The target is NADH dehydrogenase from Aeromonadales.

Target sequence: MANKRERILNAAEHLIAHRGFQGVSMQLVAQEAEVATGTIYRYFRDKESLLRCVHEERLQEASLALLKGVDTHNPCFEQFRVLWQNCLHYLLGNADCLLYRVQYEASPLFSREEEERMDERYFKPVFEFFEQGREAGLFRDLPAPLLGFLALENLMLLTQKHARGCLQLNEAIFDELMNAAWNAILKH

Starting minibinder sequence: MILYLKLDVEGIMARYRTEVDKKTGEVDEEDLEKIRKLMKHVKAKPGPIEVVLPGEEDEETKKLAEKIKKQVEEAQKEGVEEAKQ

Backbone model:
């Protein structure tokens, strides 16, 4: 039971990333997951409920990865370094993240209001890190989502290009990128 | 046969979709190389592996899962060793 549910979720995520939301059907998910078509309906009422579950479970996984060992109430270089490295390592180990994100944002499940709820539910501590640094005068006077964008979100494209061989990245370059991200959010 | 791997790299989950020859239990070399590259970049020690296979968990699937885990464990170790060179 748990094994089949996990296969269904993995299959759905893969199909979204590579075929787009419109290219996903319950029948294709069943084929990809190697389960009988009727088996999917034992776990998920319909395509929408399956894909919302995929989205939320991946957000929860990303959040846990990013926050590992991070004290979000102590914005400083050492805590930023851990947060940034966690984000890099998660993206290096999950190559389809950007492809998935683009397809989700093009889907009827996406809305500004839904994304605000997801950010509040899964990434509030990350936003609190940036907000507290801004309030303390450490970071630029920008909204926390923009600080997060400058520091973290560009990693999705960078790691995708790295995985495709379009960029030559190594440890020294990662260190330079981390320092650049830190300098980008600092108040000057 | 298509299966899903979950690697716990010091508390950060890495996820792979890979093809395995059901008759031999051999994981596609291209997919093992992805794991080697990850371990080389993150320089973490090898971590827990979860293999998500189709079908019931009987003795044959357990043996297949163990064979797959061993290959992935070796790929993790090889990636860590490459990081030291």
């Amino acid at each position: 039971m748990a094994n089949k549910r996990e296969r269904i979720l993995n299959a759905a995520e893969h199909l979204i990333a590579h075929r787009g939301f419109q290219g996903v059907s319950m029948q294709l998910v069943a084929q990809e997951a190697e389960v009988a078509t009727g088996t999917i309906y034992r776990y998920f009422r319909d395509k929408e409920s399956l894909l919302r579950c995929v989205h939320e479970e991946r957000l929860q996984e990303a959040s846990l990865a990013l926050l590992k060992g991070v004290d979000t109430h102590n914005p400083c270089f050492e805590q930023f370094r851990v947060l940034w490295q966690n984000c890099l390592h998660y993206l290096l180990g999950n190559a389809d993240c950007l492809l998935y994100r683009v397809q989700y944002e093009a889907s009827p499940l996406f809305s500004r209001e839904e994304e605000e709820r997801m950010d509040e539910r899964y990434f509030k501590p990350v936003f609190e890190f940036f907000e507290q640094g801004r309030e303390a005068g450490l970071f630029r006077d920008l909204p926390a989502p923009l600080l997060g964008f400058l520091a973290l979100e560009n990693l999705m494209l960078l790691t995708q290009k790295h995985a495709r061989g379009c960029l030559q990245l190594n440890e020294a370059i990662f260190d330079e990128l981390m320092n650049a991200a830190w300098n980008a959010i600092l108040k000057h | 046969m298509i299966l899903y791997l979950k690697l716990d790299v010091e508390g950060i989950m890495a996820r792979y979709r890979t093809e395995v020859d059901k008759k031999t239990g051999e994981v596609d070399e291209e997919d093992l190389e992805k794991i080697r590259k990850l371990m080389k970049h993150v320089k973490a020690k090898p971590g827990p592996i979860e293999v998500v296979l189709p079908g019931e968990e009987d003795e044959e699937t357990k043996k297949l899962a163990e064979k797959i885990k061993k290959q992935v464990e070796e790929a993790q170790k090889e990636g860590v060793e490459e990081a030291k060179q």

All structures and binding effects described here are computational predictions, not experimental measurements.

## Variant 1

Grafting the mutation valine 52 to leucine onto the starting binder improves its predicted grip on the target. In strand 4, Val52 rests against target Glu6 and Arg7, whereas Leu52 lies against Asn3 and Glu6. The longer side chain may fit this stretch of target helix better. This variant becomes the template, the design on which further mutations are made.

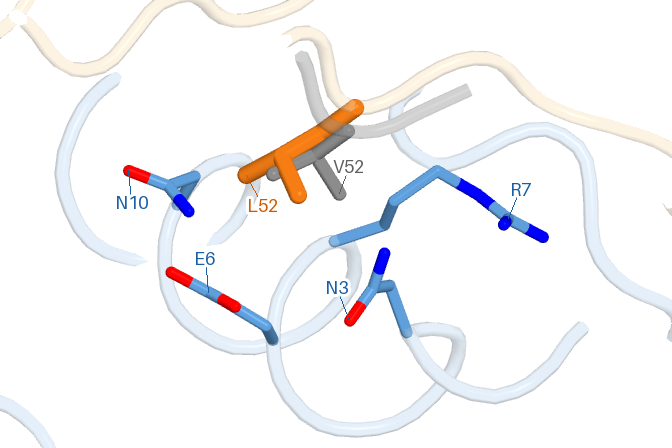
Valine 52 to leucine, with the old side chain in gray, the new one in orange, and target Asn3, Glu6, Arg7 and Asn10 in blue. Here and below, any dashes link polar atoms that lie close in one sampled model; the discussion ignores those that don't recur across predictions.

## Variant 2

Following methionine 1 to tyrosine, predicted affinity falls sharply relative to the template. Met1, at the start of strand 1, only grazes target Glu34, and the variant cannot be placed reliably on the target. So marginal a contact does not explain the size of the loss.

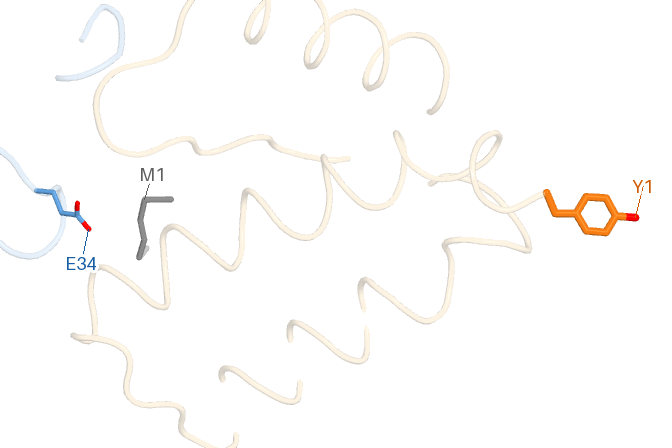
Methionine 1 to tyrosine, overlaid on the template's pose, with target Glu34.

## Variant 3

Put simply, changing leucine 53 to tyrosine and proline 54 to isoleucine is predicted to make the binder stick less tightly. In this loop, Leu53 only brushes target Arg7, while the Tyr53 backbone hydrogen-bonds to Asn3 and Arg7. Ile54 keeps the proline's contacts with target Arg7 and Glu34, but binder Ile12 loses target Asn86. A less rigid loop may offset the added bonds, although neither mutation is isolated.

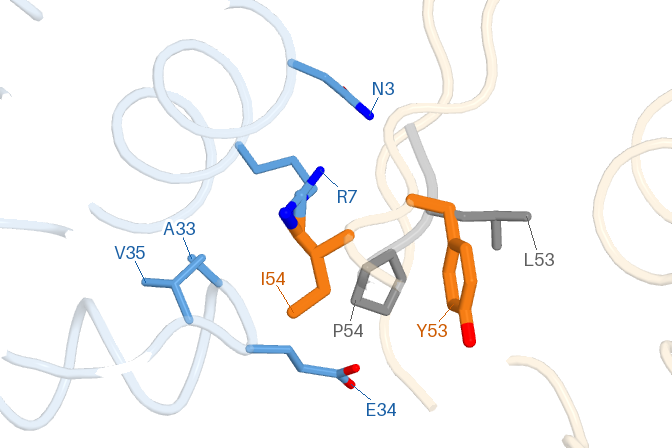
Proline 54 to isoleucine and leucine 53 to tyrosine, with target Asn3, Arg7 and Glu34.

## Variant 4

If glycine 11 to tryptophan and leucine 53 to aspartate go ahead, the template is expected to remain much the better binder. Both original loop residues make only glancing contact, Gly11 with target Lys68 and Leu53 with target Arg7. The variant has no dependable binding arrangement. Tryptophan may strain a turn that needs glycine's flexibility, or aspartate may be unwelcome in place of a hydrophobic residue.

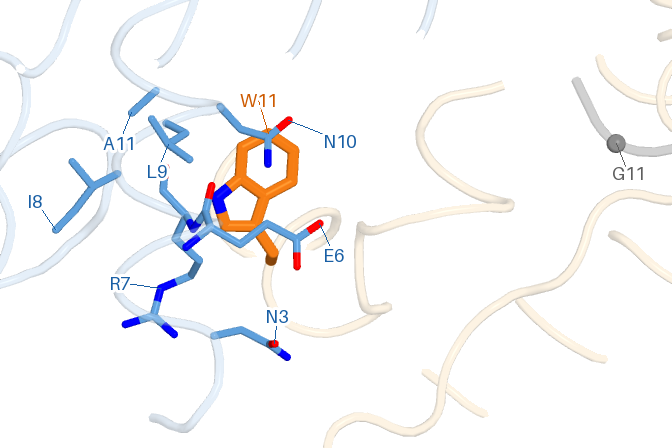
Glycine 11 to tryptophan, overlaid on the template's pose, with target residues including Asn3, Glu6, Arg7 and Asn10.

## Variant 5

Introducing arginine 17 to lysine into the template greatly loosens its modelled grip. From strand 2, Arg17 lies against target His14 and forms a salt bridge with Glu32. With lysine, the binder's placement becomes uncertain. Because the positive charge is retained, the site probably depends on arginine's reach or its flat guanidinium group, which can meet a ring and a carboxylate together.

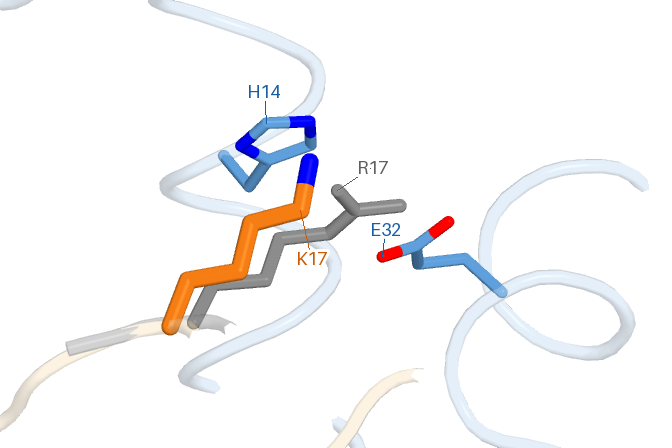
Arginine 17 to lysine, overlaid on the template's pose, with target His14 and Glu32.

## Variant 6

After leucine 52 to alanine and leucine 53 to glycine, computed affinity drops far below that of the template. Leu52 had covered target Asn3 and Glu6, with Leu53 just reaching Arg7, and no reliable complex emerges without them. Trimming both side chains probably removes packing surface and slackens the loop after strand 4.

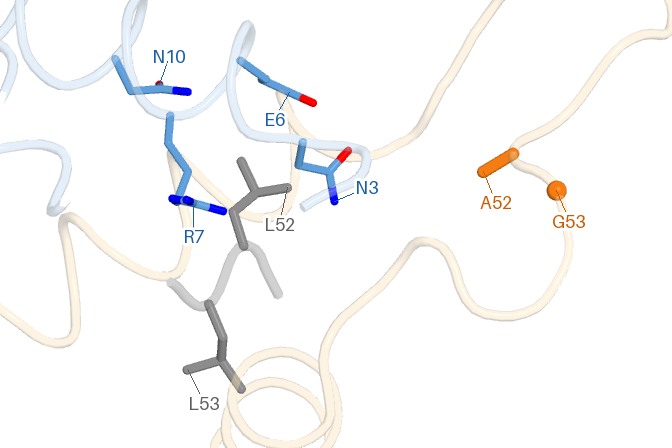
Leucine 52 to alanine and leucine 53 to glycine, overlaid on the template's pose, with target Asn3, Glu6, Arg7 and Asn10.

## Variant 7

Changing tyrosine 4 to serine makes the binder stick far less tightly in the prediction. Tyr4, in strand 1, sits against target Asn10 and hydrogen-bonds to Glu32, while the serine variant lacks a well-defined binding mode. Serine also carries a hydroxyl, but without the ring it is probably too short to supply either contact.

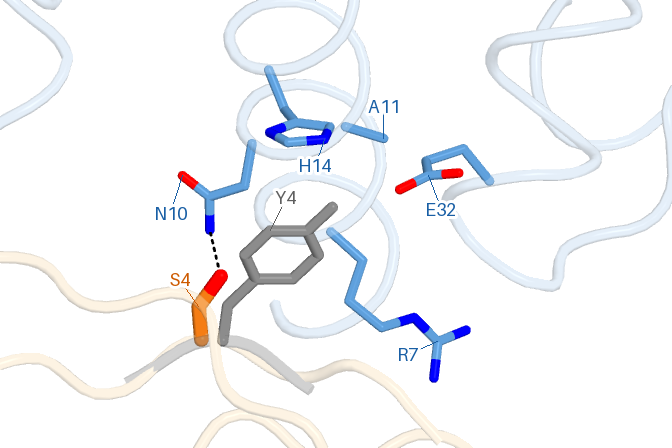
Tyrosine 4 to serine, with target Arg7, Asn10, His14 and Glu32.

## Variant 8

If lysine 6 to arginine and leucine 38 to proline are made together, the template is predicted to be the stronger binder by far. Lys6 in strand 1 forms a salt bridge with target Glu6, and Leu38 in helix 1 meets target Leu92 and Gly93. The variant's position on the target is unresolved. Proline tends to break helices and is the likelier cause, but the two effects are not separated.

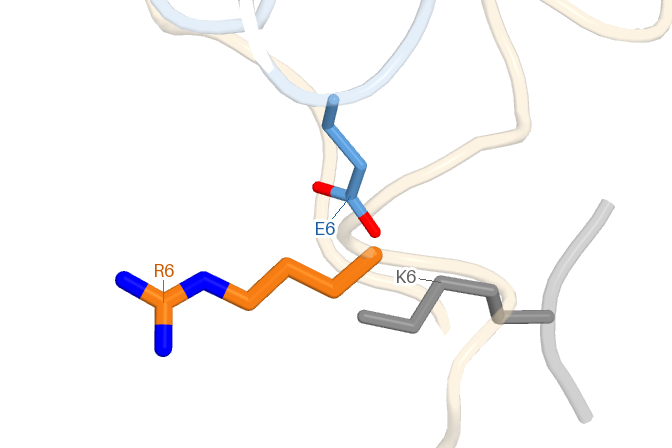
Lysine 6 to arginine, overlaid on the template's pose, with target Glu6.

## Variant 9

Grafting leucine 38 to tyrosine onto the template greatly strengthens its predicted hold on the target. Tyr38 contacts target Leu92 and Gly93, as leucine did, and elsewhere binder Ile2 gains contact with target Glu32. Glycine has no side chain, so a broad aromatic ring may cover the exposed end of this target helix more fully. The variant becomes the template, carrying Tyr38 and Leu52.

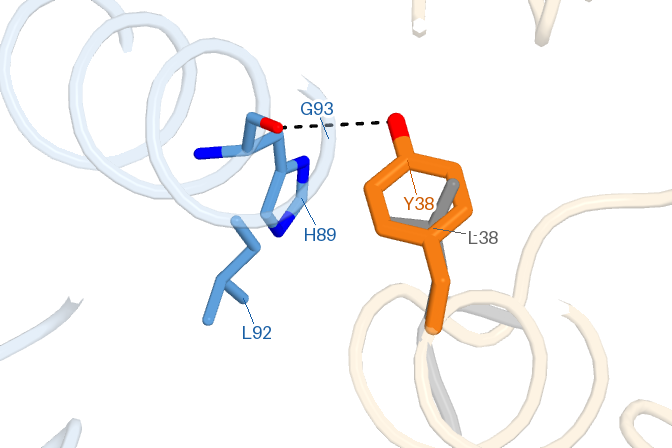
Leucine 38 to tyrosine, with target His89, Leu92 and Gly93.

## Variant 10

With alanine 14 to arginine and histidine 41 to tyrosine, predicted affinity decreases steeply from that of the template. Position 14 in strand 2 still touches target Gly93. In helix 1, Tyr41 keeps target Leu92 and Phe174 and adds Glu171, but lacks histidine's hydrogen bond to His162.

Binder Arg15 also loses its backbone hydrogen bond with target Gly93, while binder Ile12 and Lys43 lose target Asn86 and Glu171, respectively. One or both larger side chains may push neighboring residues out of place.

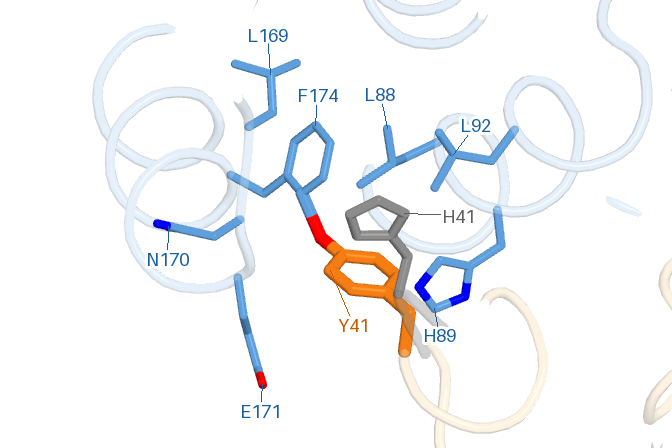
Histidine 41 to tyrosine, with target residues including Leu92, Glu171 and Phe174.

## Variant 11

Together, methionine 13 to isoleucine and histidine 41 to leucine are predicted to make the binder stick more tightly. Ile13 in strand 2 preserves methionine's contact with target Glu61 and its backbone hydrogen bond to Asn94. Leu41 gives up the hydrogen bond to target His162 but stays against Leu92 and Phe174.

Isoleucine favors strands, and leucine suits a nonpolar patch, so either could account for the gain. Both join Tyr38 and Leu52 in the template.

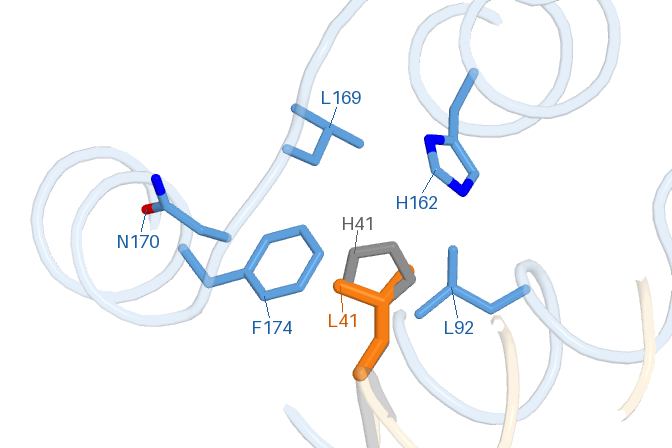
Histidine 41 to leucine, with target residues including Leu92, His162 and Phe174.

## Variant 12

If glutamate 10 to leucine and arginine 15 to lysine go ahead, the template is expected to bind far better than the variant. Loop residue Glu10 makes a backbone hydrogen bond to target Lys68, which Leu10 scarcely reaches. In strand 2, Lys15 keeps the salt bridge to target Glu61 and the backbone bond to Gly93. However, it trades target Glu6 for Glu13 and loses arginine's contacts with Asn10 and Arg58.

Binder Ile13 also leaves target Glu61, and binder Tyr38 loses a hydrogen bond that it makes to the target His89 backbone in the current template. Lysine probably cannot engage as many partners at once as arginine, though position 10 may contribute.

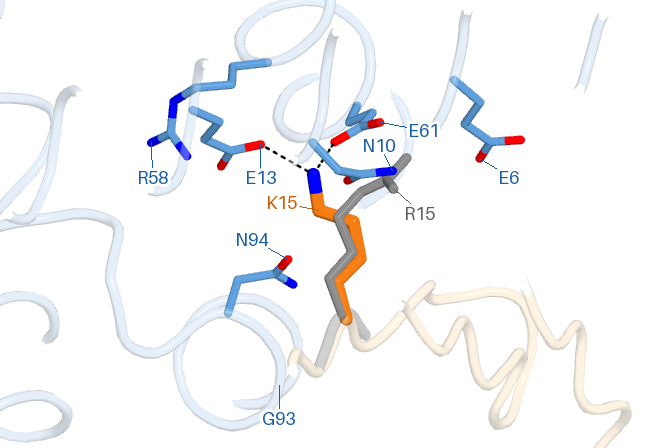
Arginine 15 to lysine, with target Glu6, Asn10, Glu13, Arg58, Glu61 and Gly93.

## Variant 13

Adding methionine 1 to arginine and tyrosine 4 to tryptophan to the template severely weakens its computed grip. Met1 had skimmed target Glu34, while Tyr4 lay against Arg7 and Asn10 and hydrogen-bonded to Glu32. Neither replacement holds a consistent contact. The binder shifts, and its Ile2 loses target Arg7, Glu32 and Glu34. Tryptophan is bulkier and lacks tyrosine's hydroxyl, which may dislodge strand 1, but variant 2 suggests that position 1 is sensitive too.

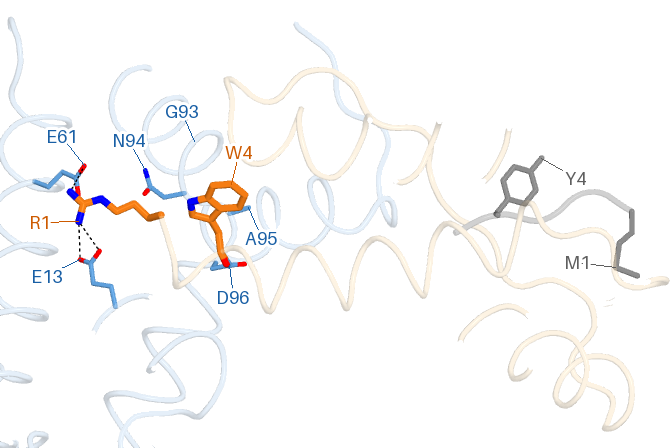
Tyrosine 4 to tryptophan and methionine 1 to arginine, with the template overlaid on the variant's pose and target Glu13, Glu61, Gly93 and Asn94 shown.

## Variant 14

Following proline 54 to glutamine, modelled affinity decreases relative to the template. Gln54 still meets target Arg7 and Glu34, and binder Leu53 gains a backbone hydrogen bond to that arginine. However, binder Ile2 and Tyr4 lose their contacts with target Arg7, and binder Ile12 loses target Lys68. Consistent with variant 3, proline may matter mainly for the shape it imposes on the loop.

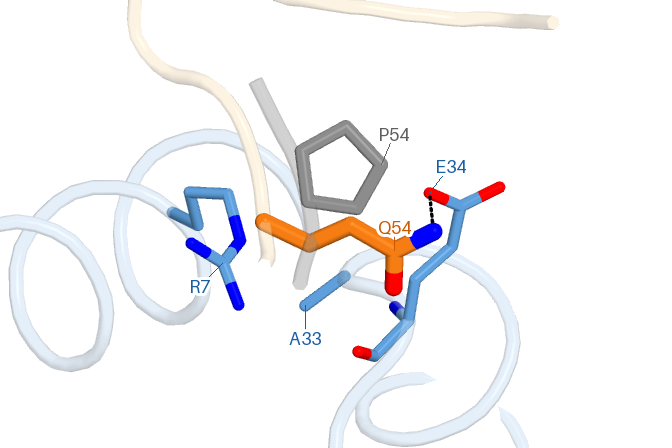
Proline 54 to glutamine, with target Arg7, Ala33 and Glu34.

## Variant 15

Put simply, leucine 3 to valine and glutamine 76 to methionine leave the binder predicted to stick about as well as before. Leu3 in strand 1 has no persistent target contact, and Val3 only grazes target Arg7. Position 76 in helix 2 makes no lasting contact with either side chain. Both sites appear peripheral, and neither mutation is carried forward.

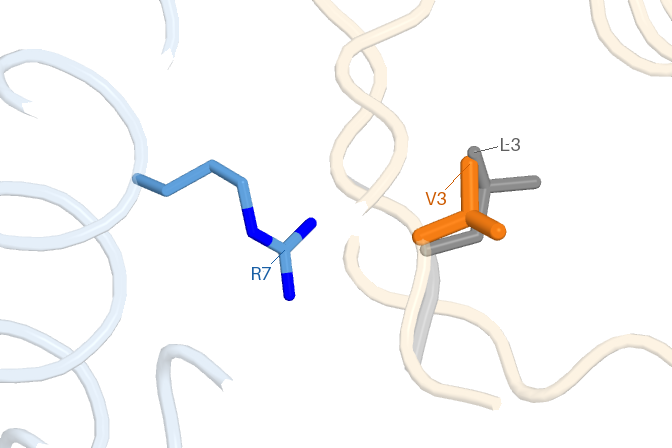
Leucine 3 to valine, with target Arg7.

## Variant 16

If arginine 15 to glycine and leucine 53 to phenylalanine are introduced, the template is predicted to remain by far the better binder. Glycine removes the side chain that links target Glu6, Asn10 and Glu61, whereas Leu53 bonds to target Asn3 through its backbone. No trustworthy placement is found for the variant. Losing Arg15 is the more plausible cause, in line with variant 12, although neither variant changes it alone.

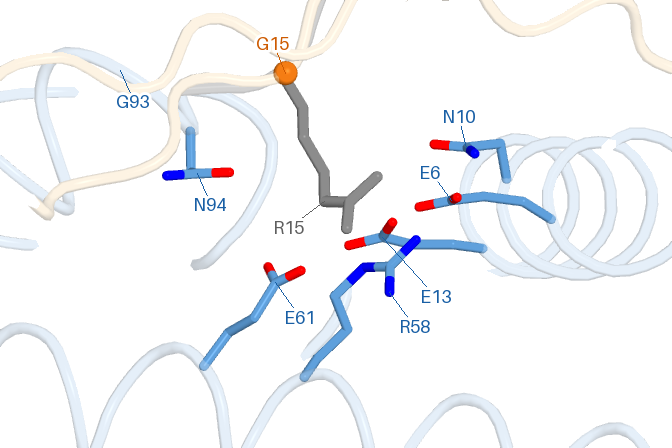
Arginine 15 to glycine, overlaid on the template's pose, with target Glu6, Asn10, Arg58, Glu61 and Gly93.

## Variant 17

Grafting glutamate 10 to methionine and alanine 14 to leucine onto the template greatly loosens its predicted grip. Met10 retains the backbone hydrogen bond to target Lys68, and Leu14 remains against target Gly93. Binder Leu41 gains target Asn170, but binder Ile2 and Tyr4 lose target Arg7, and binder Ile12 loses target Asn86. As in variant 10, extra bulk at position 14 may disturb the close approach of strand 2, though an effect of position 10 cannot be excluded.

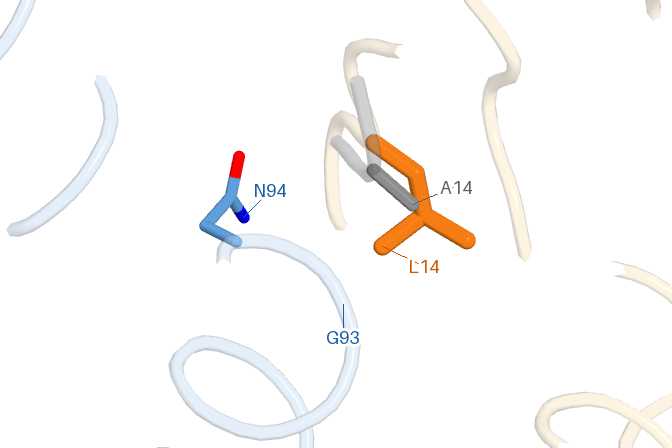
Alanine 14 to leucine, with target Gly93 and Asn94.

## What the predictions favor

Variant 11 is the best design overall, with a confidently modelled interface and far stronger predicted binding than the start. It carries methionine 13 to isoleucine, leucine 38 to tyrosine, histidine 41 to leucine and valine 52 to leucine.

Final sequence: MILYLKLDVEGIIARYRTEVDKKTGEVDEEDLEKIRKYMKLVKAKPGPIEVLLPGEEDEETKKLAEKIKKQVEEAQKEGVEEAKQ

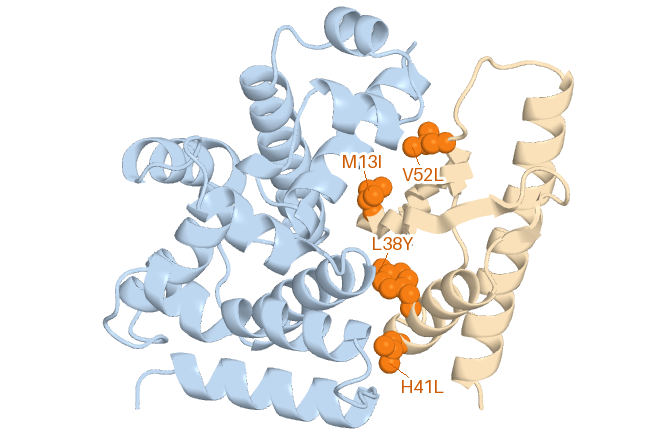
The final complex, with the target in pale blue, the binder in pale orange and the side chains that differ from the start as orange spheres.

Against the target's polar surface, the predictions favor long side chains that engage several partners. Binder Arg15 bridges target Glu6 and Glu61, binder Arg17 meets target His14 and Glu32, and binder Tyr4 reaches target Arg7, Asn10 and Glu32.

Around target His89 to Gly93, they favor hydrophobic and aromatic groups. Binder Tyr38, the largest gain from a single mutation, covers target Leu92 and Gly93, while binder Ile12 and Val42 meet target His89. Binder Leu41, against target Leu92 and Phe174, is favored together with binder Ile13, and position 14 appears to need a small residue such as alanine. Near target Glu6 and Arg7, the preferred binder residues are leucine at 52 and a rigid proline at 54.

The predictions argue against lysine at binder position 17, serine at 4 and tyrosine at 1. On the less certain evidence of paired mutations, they also disfavor replacing Arg15 or Gly11, enlarging Ala14, trimming both Leu52 and Leu53, and placing proline in helix 1.